The target is the J domain of diphthamide biosynthesis protein 4 from Gibberella zeae. The site is a mostly helical surface that mixes hydrophobic and charged side chains, and the binder is an antibody Fv.

Target sequence: THYQVLNITSALLDTQHDSTPLIKRAYHRALLRNHPDKVANSDPSSVFFTVDQITTALNVLSSPSARVAYDAAL

Starting design: VH: QVQLVQSGAEVKKPGASVKVSCKAFGYTFTSSVIHWVRQAPGQGLEWVGWIVPKNGKTNYAQKFQGRVTMTRDTSISTAYMELSRLRSDDTAVYYCARYAVEVESGYFTVYWGQGTMVTVSS VL: DIQMTQSPSSVSASVGDRVTIACRASQSISISLNWYQQRPGKAPQLLIYAAKFLVSGVPSRFSGSGSGTDFTLTINSLQPEDFATYYCQQVSSYSSTFGGGTKLEIK

Computed backbone of the complex, before any changes:
């Protein structure tokens, strides 16, 4: 899910008056977690996401209308 | 403090080989990938390849495939780059660089060695 | 290997000017691009990673933008210490490539 990609939960987002700073920080950490050097230095069982997946997660979860649609389809 | 200390300048004849060392200080050697980058006098930067100290995995730029070998010795926190069949256009400063990816702190930076001048002349 | 084309190769500018340097990849690299500054006789220094994130301590007059194949580094209000050579670098999981460099000279 987009929540797994950014390593955050919908419950955490719902506690925020303005969730944008939390989502942007999660986006930045996700880019670093999935940096090519981290991928190269990881064990084979590790799961990684592409930059496109990380960017899509940011765009969907940071848009209130897109997030509502996404959560409804889960 | 993080520091990468490289071996000294080398003068070689065409056809010879050179092995440059890069000793790491101030961090866990196996936690980061080491990149090698060279720069011919008056020219731009050229990526040579990388090595993963944890397991020895390497990747080389296609231009150097077959002539470069990167190794490491984790017991002394040292990476090596060996370039064979040298020619005059291999004359350059060779840098090692640690790419430090700090996920929880939320930043990325690069630590460079001081560079090793390799001169190839007849 | 992915080719990185950097333009212009040199630019003359005055203190206080705004300068934009371009970098183009031969295929999409998403946002996997670094920018470096190099002063003569020194190792390069990282300014920006992932196209737009400033390294800690880099002045806010530096900014990066772009995704896919077209990227820019912008320096607002040039300072004397900014006269140096700038390089872009693509960083993928398999290989990396530098652009040819842009020398920024005082006018």

Residues are numbered sequentially along each chain, not by an antibody scheme. At the start, the heavy chain meets target L32, R33, H35, D37, K38, A40 and N41, while the light chain meets target Y27, H28, L31, L32 and V51. However plausible they seem, the structures and binding effects described here are computed, not measured. Each step is compared with the working design, the best one up to that point.

The first step changes heavy-chain Y to R at position 99 and light-chain V to I at position 91. Predicted binding is improved. The tyrosine only rests against target D37, whereas the arginine keeps that contact and adds a salt bridge. The valine grazes target P36, and the larger isoleucine packs against target H35. Both charge pairing and fuller packing may contribute, and both changes are kept.

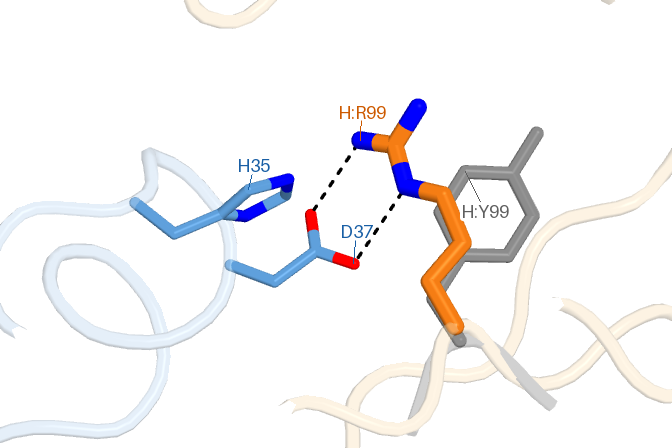
Heavy-chain Y to R at position 99 is shown beside target H35 and D37, with the old side chain gray, the new one orange and target residues blue. In every panel, a dashed line is a polar contact in that particular model; the text counts only contacts that most of the models share.

Next come heavy-chain V to I at position 101 and F to L at position 108, with light-chain S to Y at position 92. The predicted effect is positive. Heavy-chain I101 still lies against target L32, H35 and K38, though without the backbone hydrogen bond to K38. Heavy-chain L108 keeps target L32 but gives up H35, which heavy-chain R99 now contacts. Light-chain Y92 just reaches target D52, where the serine has no lasting contact. The gain may reflect better packing around target H35, and all three changes carry forward.

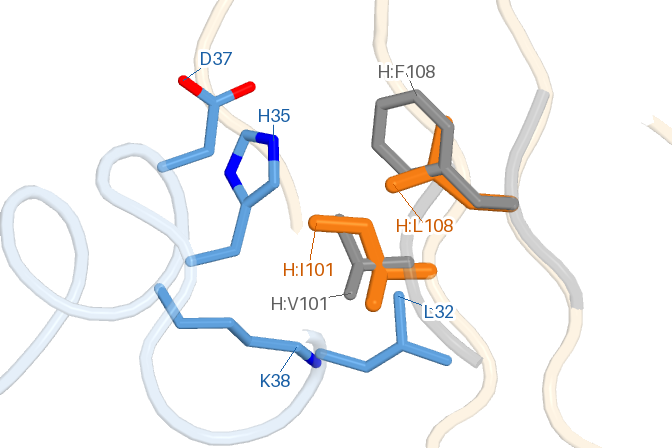
Heavy-chain V to I at position 101 and F to L at position 108 are shown with target L32, H35, D37 and K38.

Heavy-chain V to I at position 103 is then paired with light-chain F to R at position 53. Predicted binding is greatly reduced, and the pair is dropped. In the working design, the valine fits against target R29, L32 and R33, and the phenylalanine against target Y27, H28 and L31. The variant has no reliable modelled complex, so crowding by the isoleucine and a poorly placed charge are only possibilities.

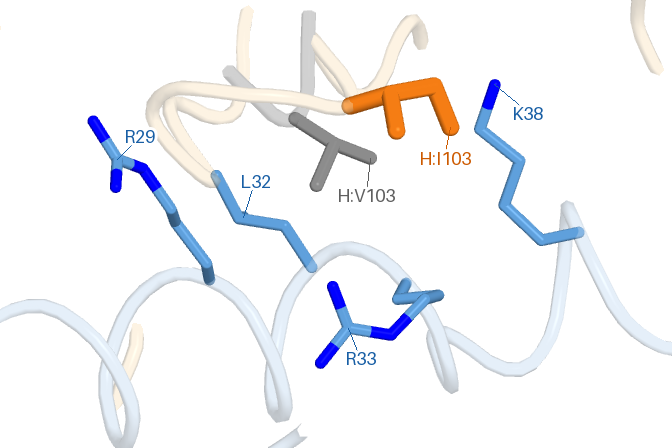
Heavy-chain V to I at position 103 is overlaid on the earlier pose near target R29, L32, R33 and K38.

With heavy-chain Y to I at position 107 and light-chain I to V at position 31, predicted binding is essentially unchanged. Either residue at heavy-chain 107 only brushes target L32. The shorter valine loosens contact with target L31 and V51, but light-chain S30 and Y92 move against V51, perhaps compensating. Neither change is retained.

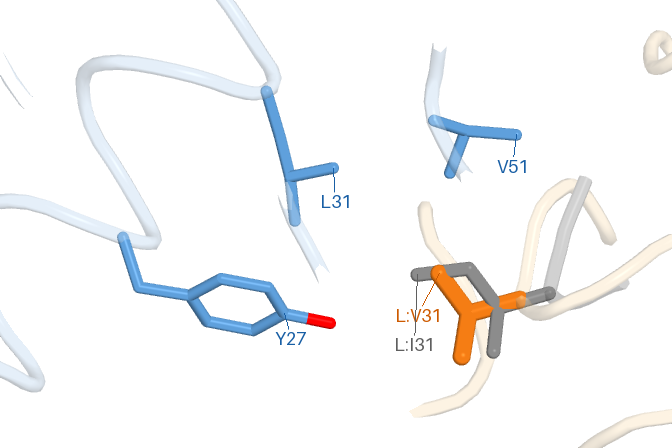
Light-chain I to V at position 31 appears with target Y27, L31 and V51.

The following step makes two light-chain changes, F to Y at position 53 and I to T at position 91. The predicted effect is about neutral. The tyrosine keeps target H28 and L31 but loses Y27, and the smaller, polar threonine gives up packing against target H35 and P36. The hydrogen bond to target D52 passes from light-chain S30 to Y92. These contacts do not explain why the lost packing costs so little. The working design stands.

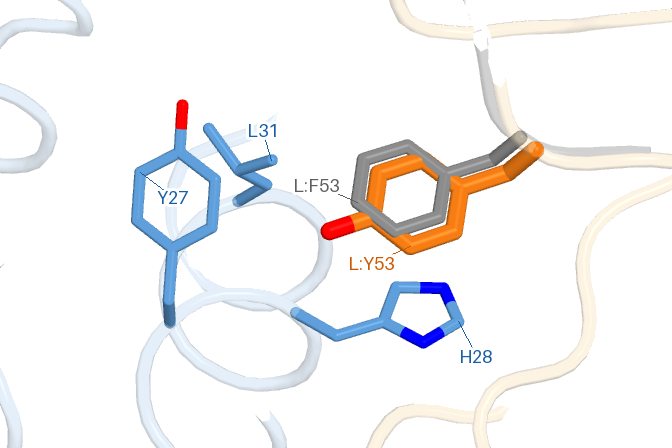
Light-chain F to Y at position 53 is drawn with target Y27, H28 and L31.

Changing heavy-chain R to Y at position 99 and Y to H at position 107 has a strongly negative predicted effect. The variant cannot be placed on the target with confidence and is discarded. Tyrosine cannot form the arginine's salt bridge to target D37, a likelier cause than the change at heavy-chain 107, which only skims target L32, although the two are not separated here.

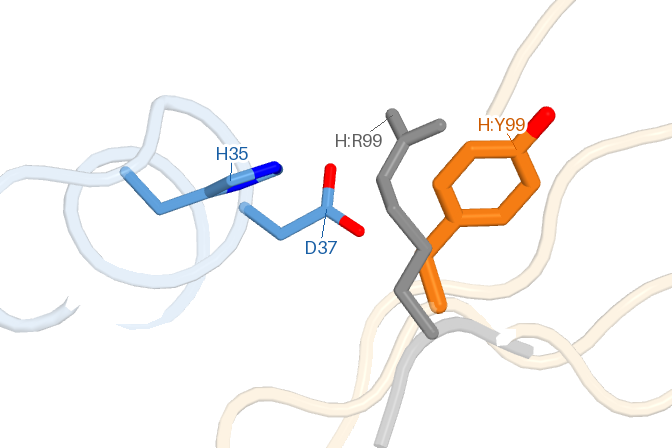
Heavy-chain R to Y at position 99 is laid onto the earlier pose beside target H35 and D37.

Another step combines heavy-chain R to Y at position 99 and E to D at position 104 with light-chain F to Y at position 53. Predicted binding is sharply reduced, no dependable pose emerges, and nothing is kept. Heavy-chain E104 bonds to target R29 through its backbone, which aspartate could in principle also do, and the light-chain tyrosine is tolerated in an earlier step. Suspicion therefore falls again on the lost charge pair with target D37.

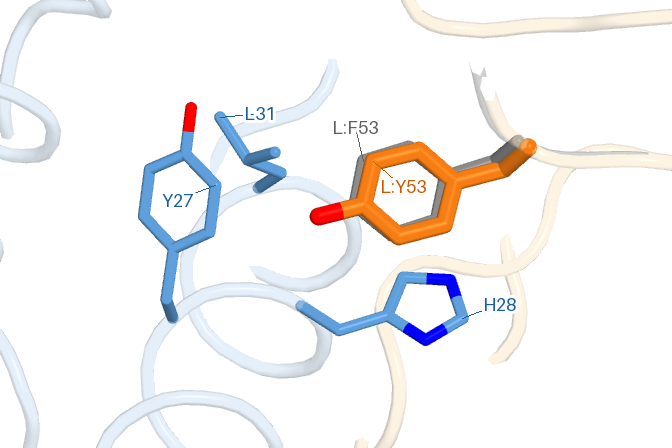
Light-chain F to Y at position 53 is superimposed on the earlier pose with target Y27, H28 and L31.

For heavy-chain V to L at position 103 with light-chain F to S at position 53, the predicted effect is strongly negative. Leucine branches differently from the valine that sits against target R29, L32 and R33, and serine offers little to replace the ring against target Y27, H28 and L31. Without a trustworthy structure, either could be responsible. Both are set aside.

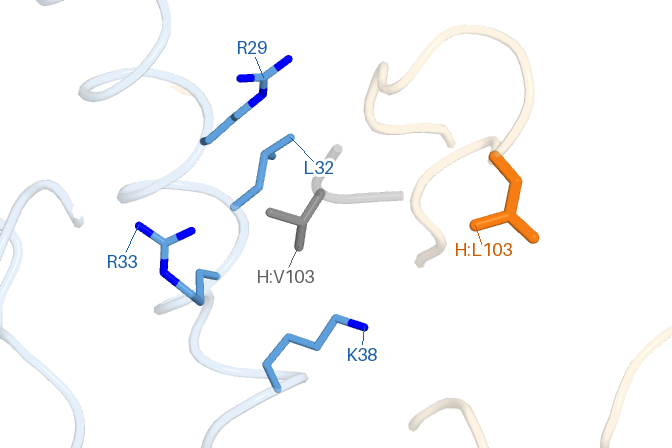
Heavy-chain V to L at position 103 is placed on the earlier pose among target R29, L32, R33 and K38.

Heavy-chain I to W at position 101 comes next, with light-chain S to T at position 30. Predicted binding is much reduced. The tryptophan keeps target L32, H35 and K38, adds D37 and hydrogen bonds to the L32 backbone. However, heavy-chain L108 loses target L32, and the threonine lacks the serine's hydrogen bond to target D52. The bulky ring may disturb its neighbours more than its new contacts repay. The changes are not adopted.

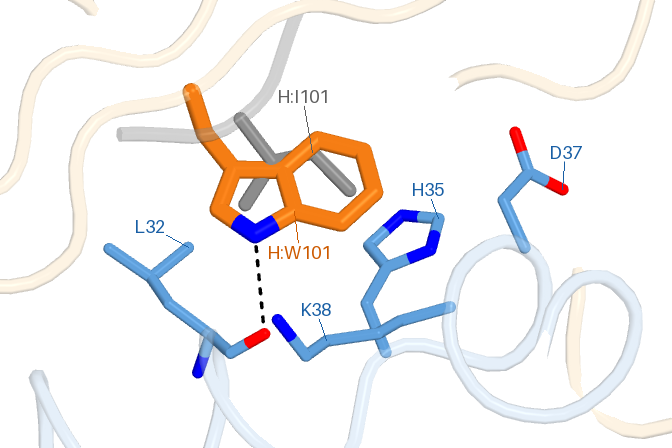
Heavy-chain I to W at position 101 is shown among target L32, H35, D37 and K38.

Heavy-chain I to V at position 101, together with light-chain F to N at position 53, also greatly reduces predicted binding. The valine touches the same target residues as the isoleucine, but the asparagine leaves target Y27 and L31 and hardly reaches H28. Light-chain Y49 loses its hydrogen bond to target H28, and heavy-chain V103 and E104 lose contacts with target R29. The missing ring seems the likelier cause, and the working design is left as it is.

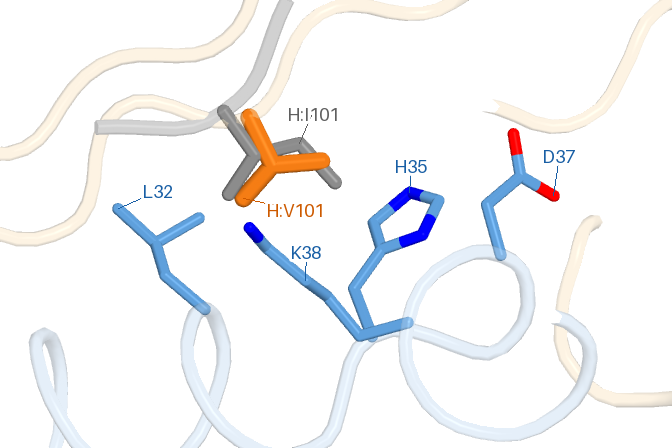
Heavy-chain I to V at position 101 appears beside target L32, H35, D37 and K38.

The next step joins light-chain I to V at position 31 and F to Y at position 53. Predicted binding is improved. The valine sits only lightly on target Y27, L31 and V51, and the tyrosine packs against target H28 alone. Light-chain S30 and Y92 close onto target V51, and Y92 takes over the hydrogen bond to target D52. Each change appears earlier in a neutral step with a different partner, so the benefit may depend on combining them or on omitting those partners. Both enter the working design.

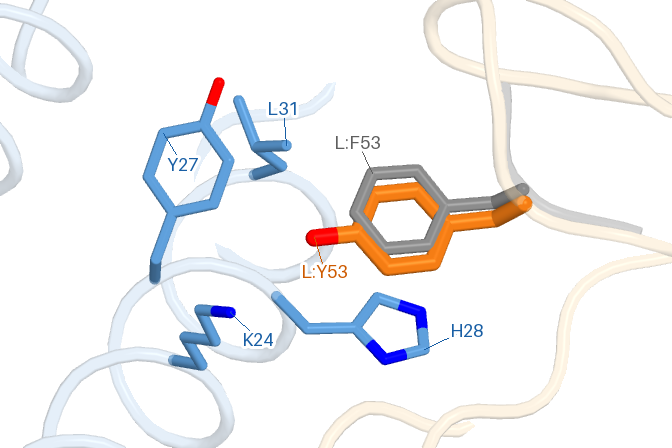
Light-chain F to Y at position 53 is shown near target K24, Y27, H28 and L31.

Heavy-chain H to G at position 35 and Y to F at position 107 follow, and their predicted effect is strongly negative. Glycine removes a side chain that both hydrogen bonds to and packs against target D37, whereas phenylalanine removes only a hydroxyl at the interface edge. The histidine is probably the greater loss, though no reliable pose confirms this. The variant is rejected.

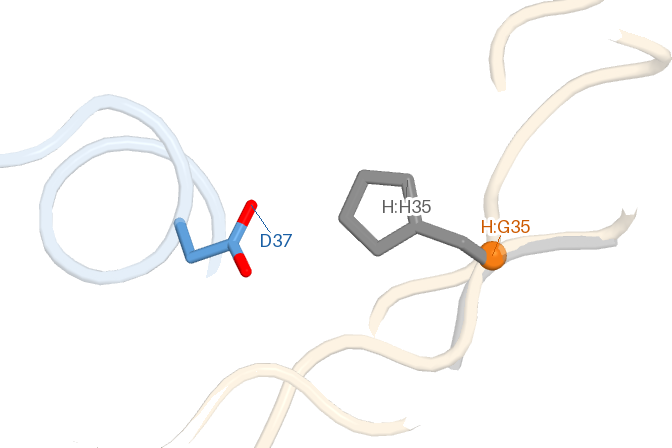
Heavy-chain H to G at position 35 is overlaid on the earlier pose next to target D37.

After heavy-chain W to N at position 50 and Y to W at position 107, predicted binding is roughly unchanged. The asparagine loses the original tryptophan's contact with target A40, and the new tryptophan still only grazes target L32. This suggests that the lost contact is dispensable. Neither change carries forward.

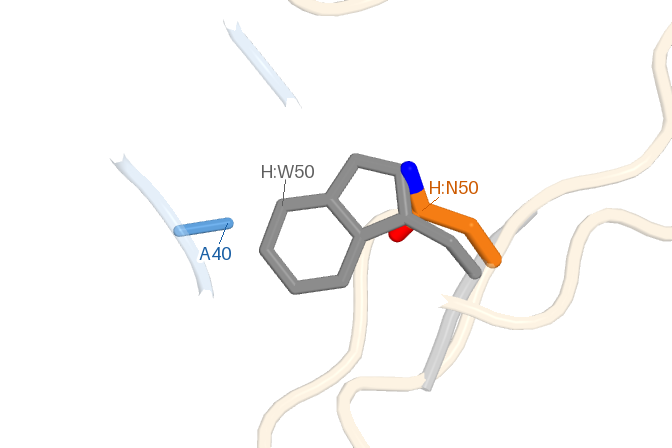
Heavy-chain W to N at position 50 is drawn beside target A40.

Light-chain A to I at position 50 is tried with light-chain Y to V at position 53. The predicted effect is negative. The isoleucine gains packing against target L31, but the valine scarcely reaches target H28, and contact with target P36 shifts from light-chain I91 to Y94. The added bulk apparently fails to replace the ring on target H28, and the pair is dropped.

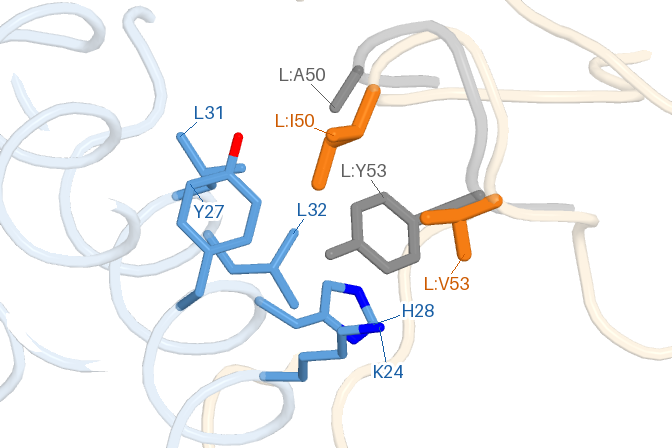
Light-chain Y to V at position 53 and A to I at position 50 appear with target K24, Y27, H28, L31 and L32.

Heavy-chain E to R at position 102 with light-chain Y to R at position 49 leaves predicted binding greatly reduced. The glutamate is marginal to target L32, but the tyrosine, a framework residue, hydrogen bonds to target H28 and lies against H28 and L32. Losing it could hurt, as could adding positive charge near target R29 and R33, but the variant's pose is too uncertain to tell. Neither change is kept.

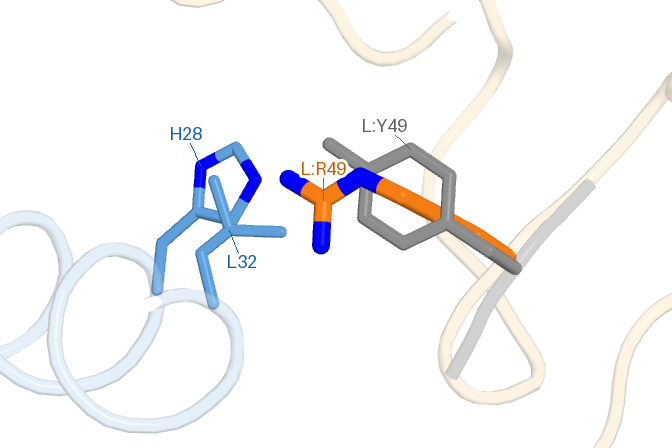
Light-chain Y to R at position 49 is laid onto the earlier pose with target H28 and L32.

The best design overall carries heavy-chain R99, I101 and L108 and light-chain V31, Y53, I91 and Y92. Its predicted binding is greatly improved over the start, and its interface is modelled with confidence.

Final design: VH: QVQLVQSGAEVKKPGASVKVSCKAFGYTFTSSVIHWVRQAPGQGLEWVGWIVPKNGKTNYAQKFQGRVTMTRDTSISTAYMELSRLRSDDTAVYYCARRAIEVESGYLTVYWGQGTMVTVSS VL: DIQMTQSPSSVSASVGDRVTIACRASQSISVSLNWYQQRPGKAPQLLIYAAKYLVSGVPSRFSGSGSGTDFTLTINSLQPEDFATYYCQQIYSYSSTFGGGTKLEIK

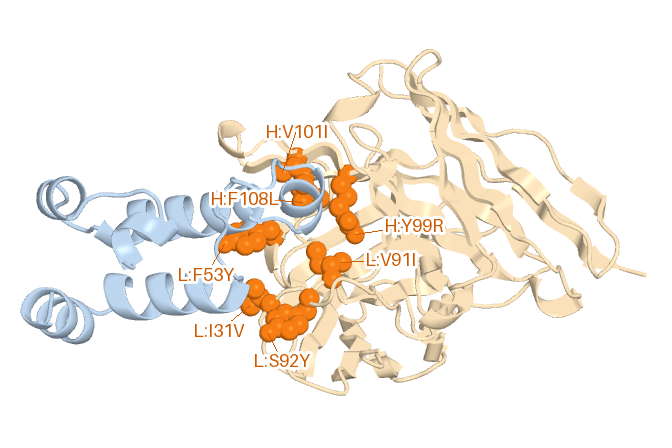
The final complex is shown with the target pale blue, the binder pale orange and side chains that differ from the start as orange spheres.

Although the changes are never tested singly, the predictions favor a binder that meets target D37 with a positive charge and a hydrogen-bonding partner, here heavy-chain R99 and H35. Around target L32 they favor moderately sized aliphatic side chains, as in heavy-chain I101, V103 and L108. Target H28 is best served by aromatic rings, with light-chain Y49 and either Y or F at light-chain 53. Light-chain I91 against target H35 and P36, and light-chain Y92 against target V51 and D52, complete the favored interface, while heavy-chain 50 and 107 appear more permissive. The predictions argue against removing the partners of target D37, placing a bulky ring at heavy-chain 101, putting non-aromatic residues at light-chain 49 or 53 and, less certainly, enlarging heavy-chain V103.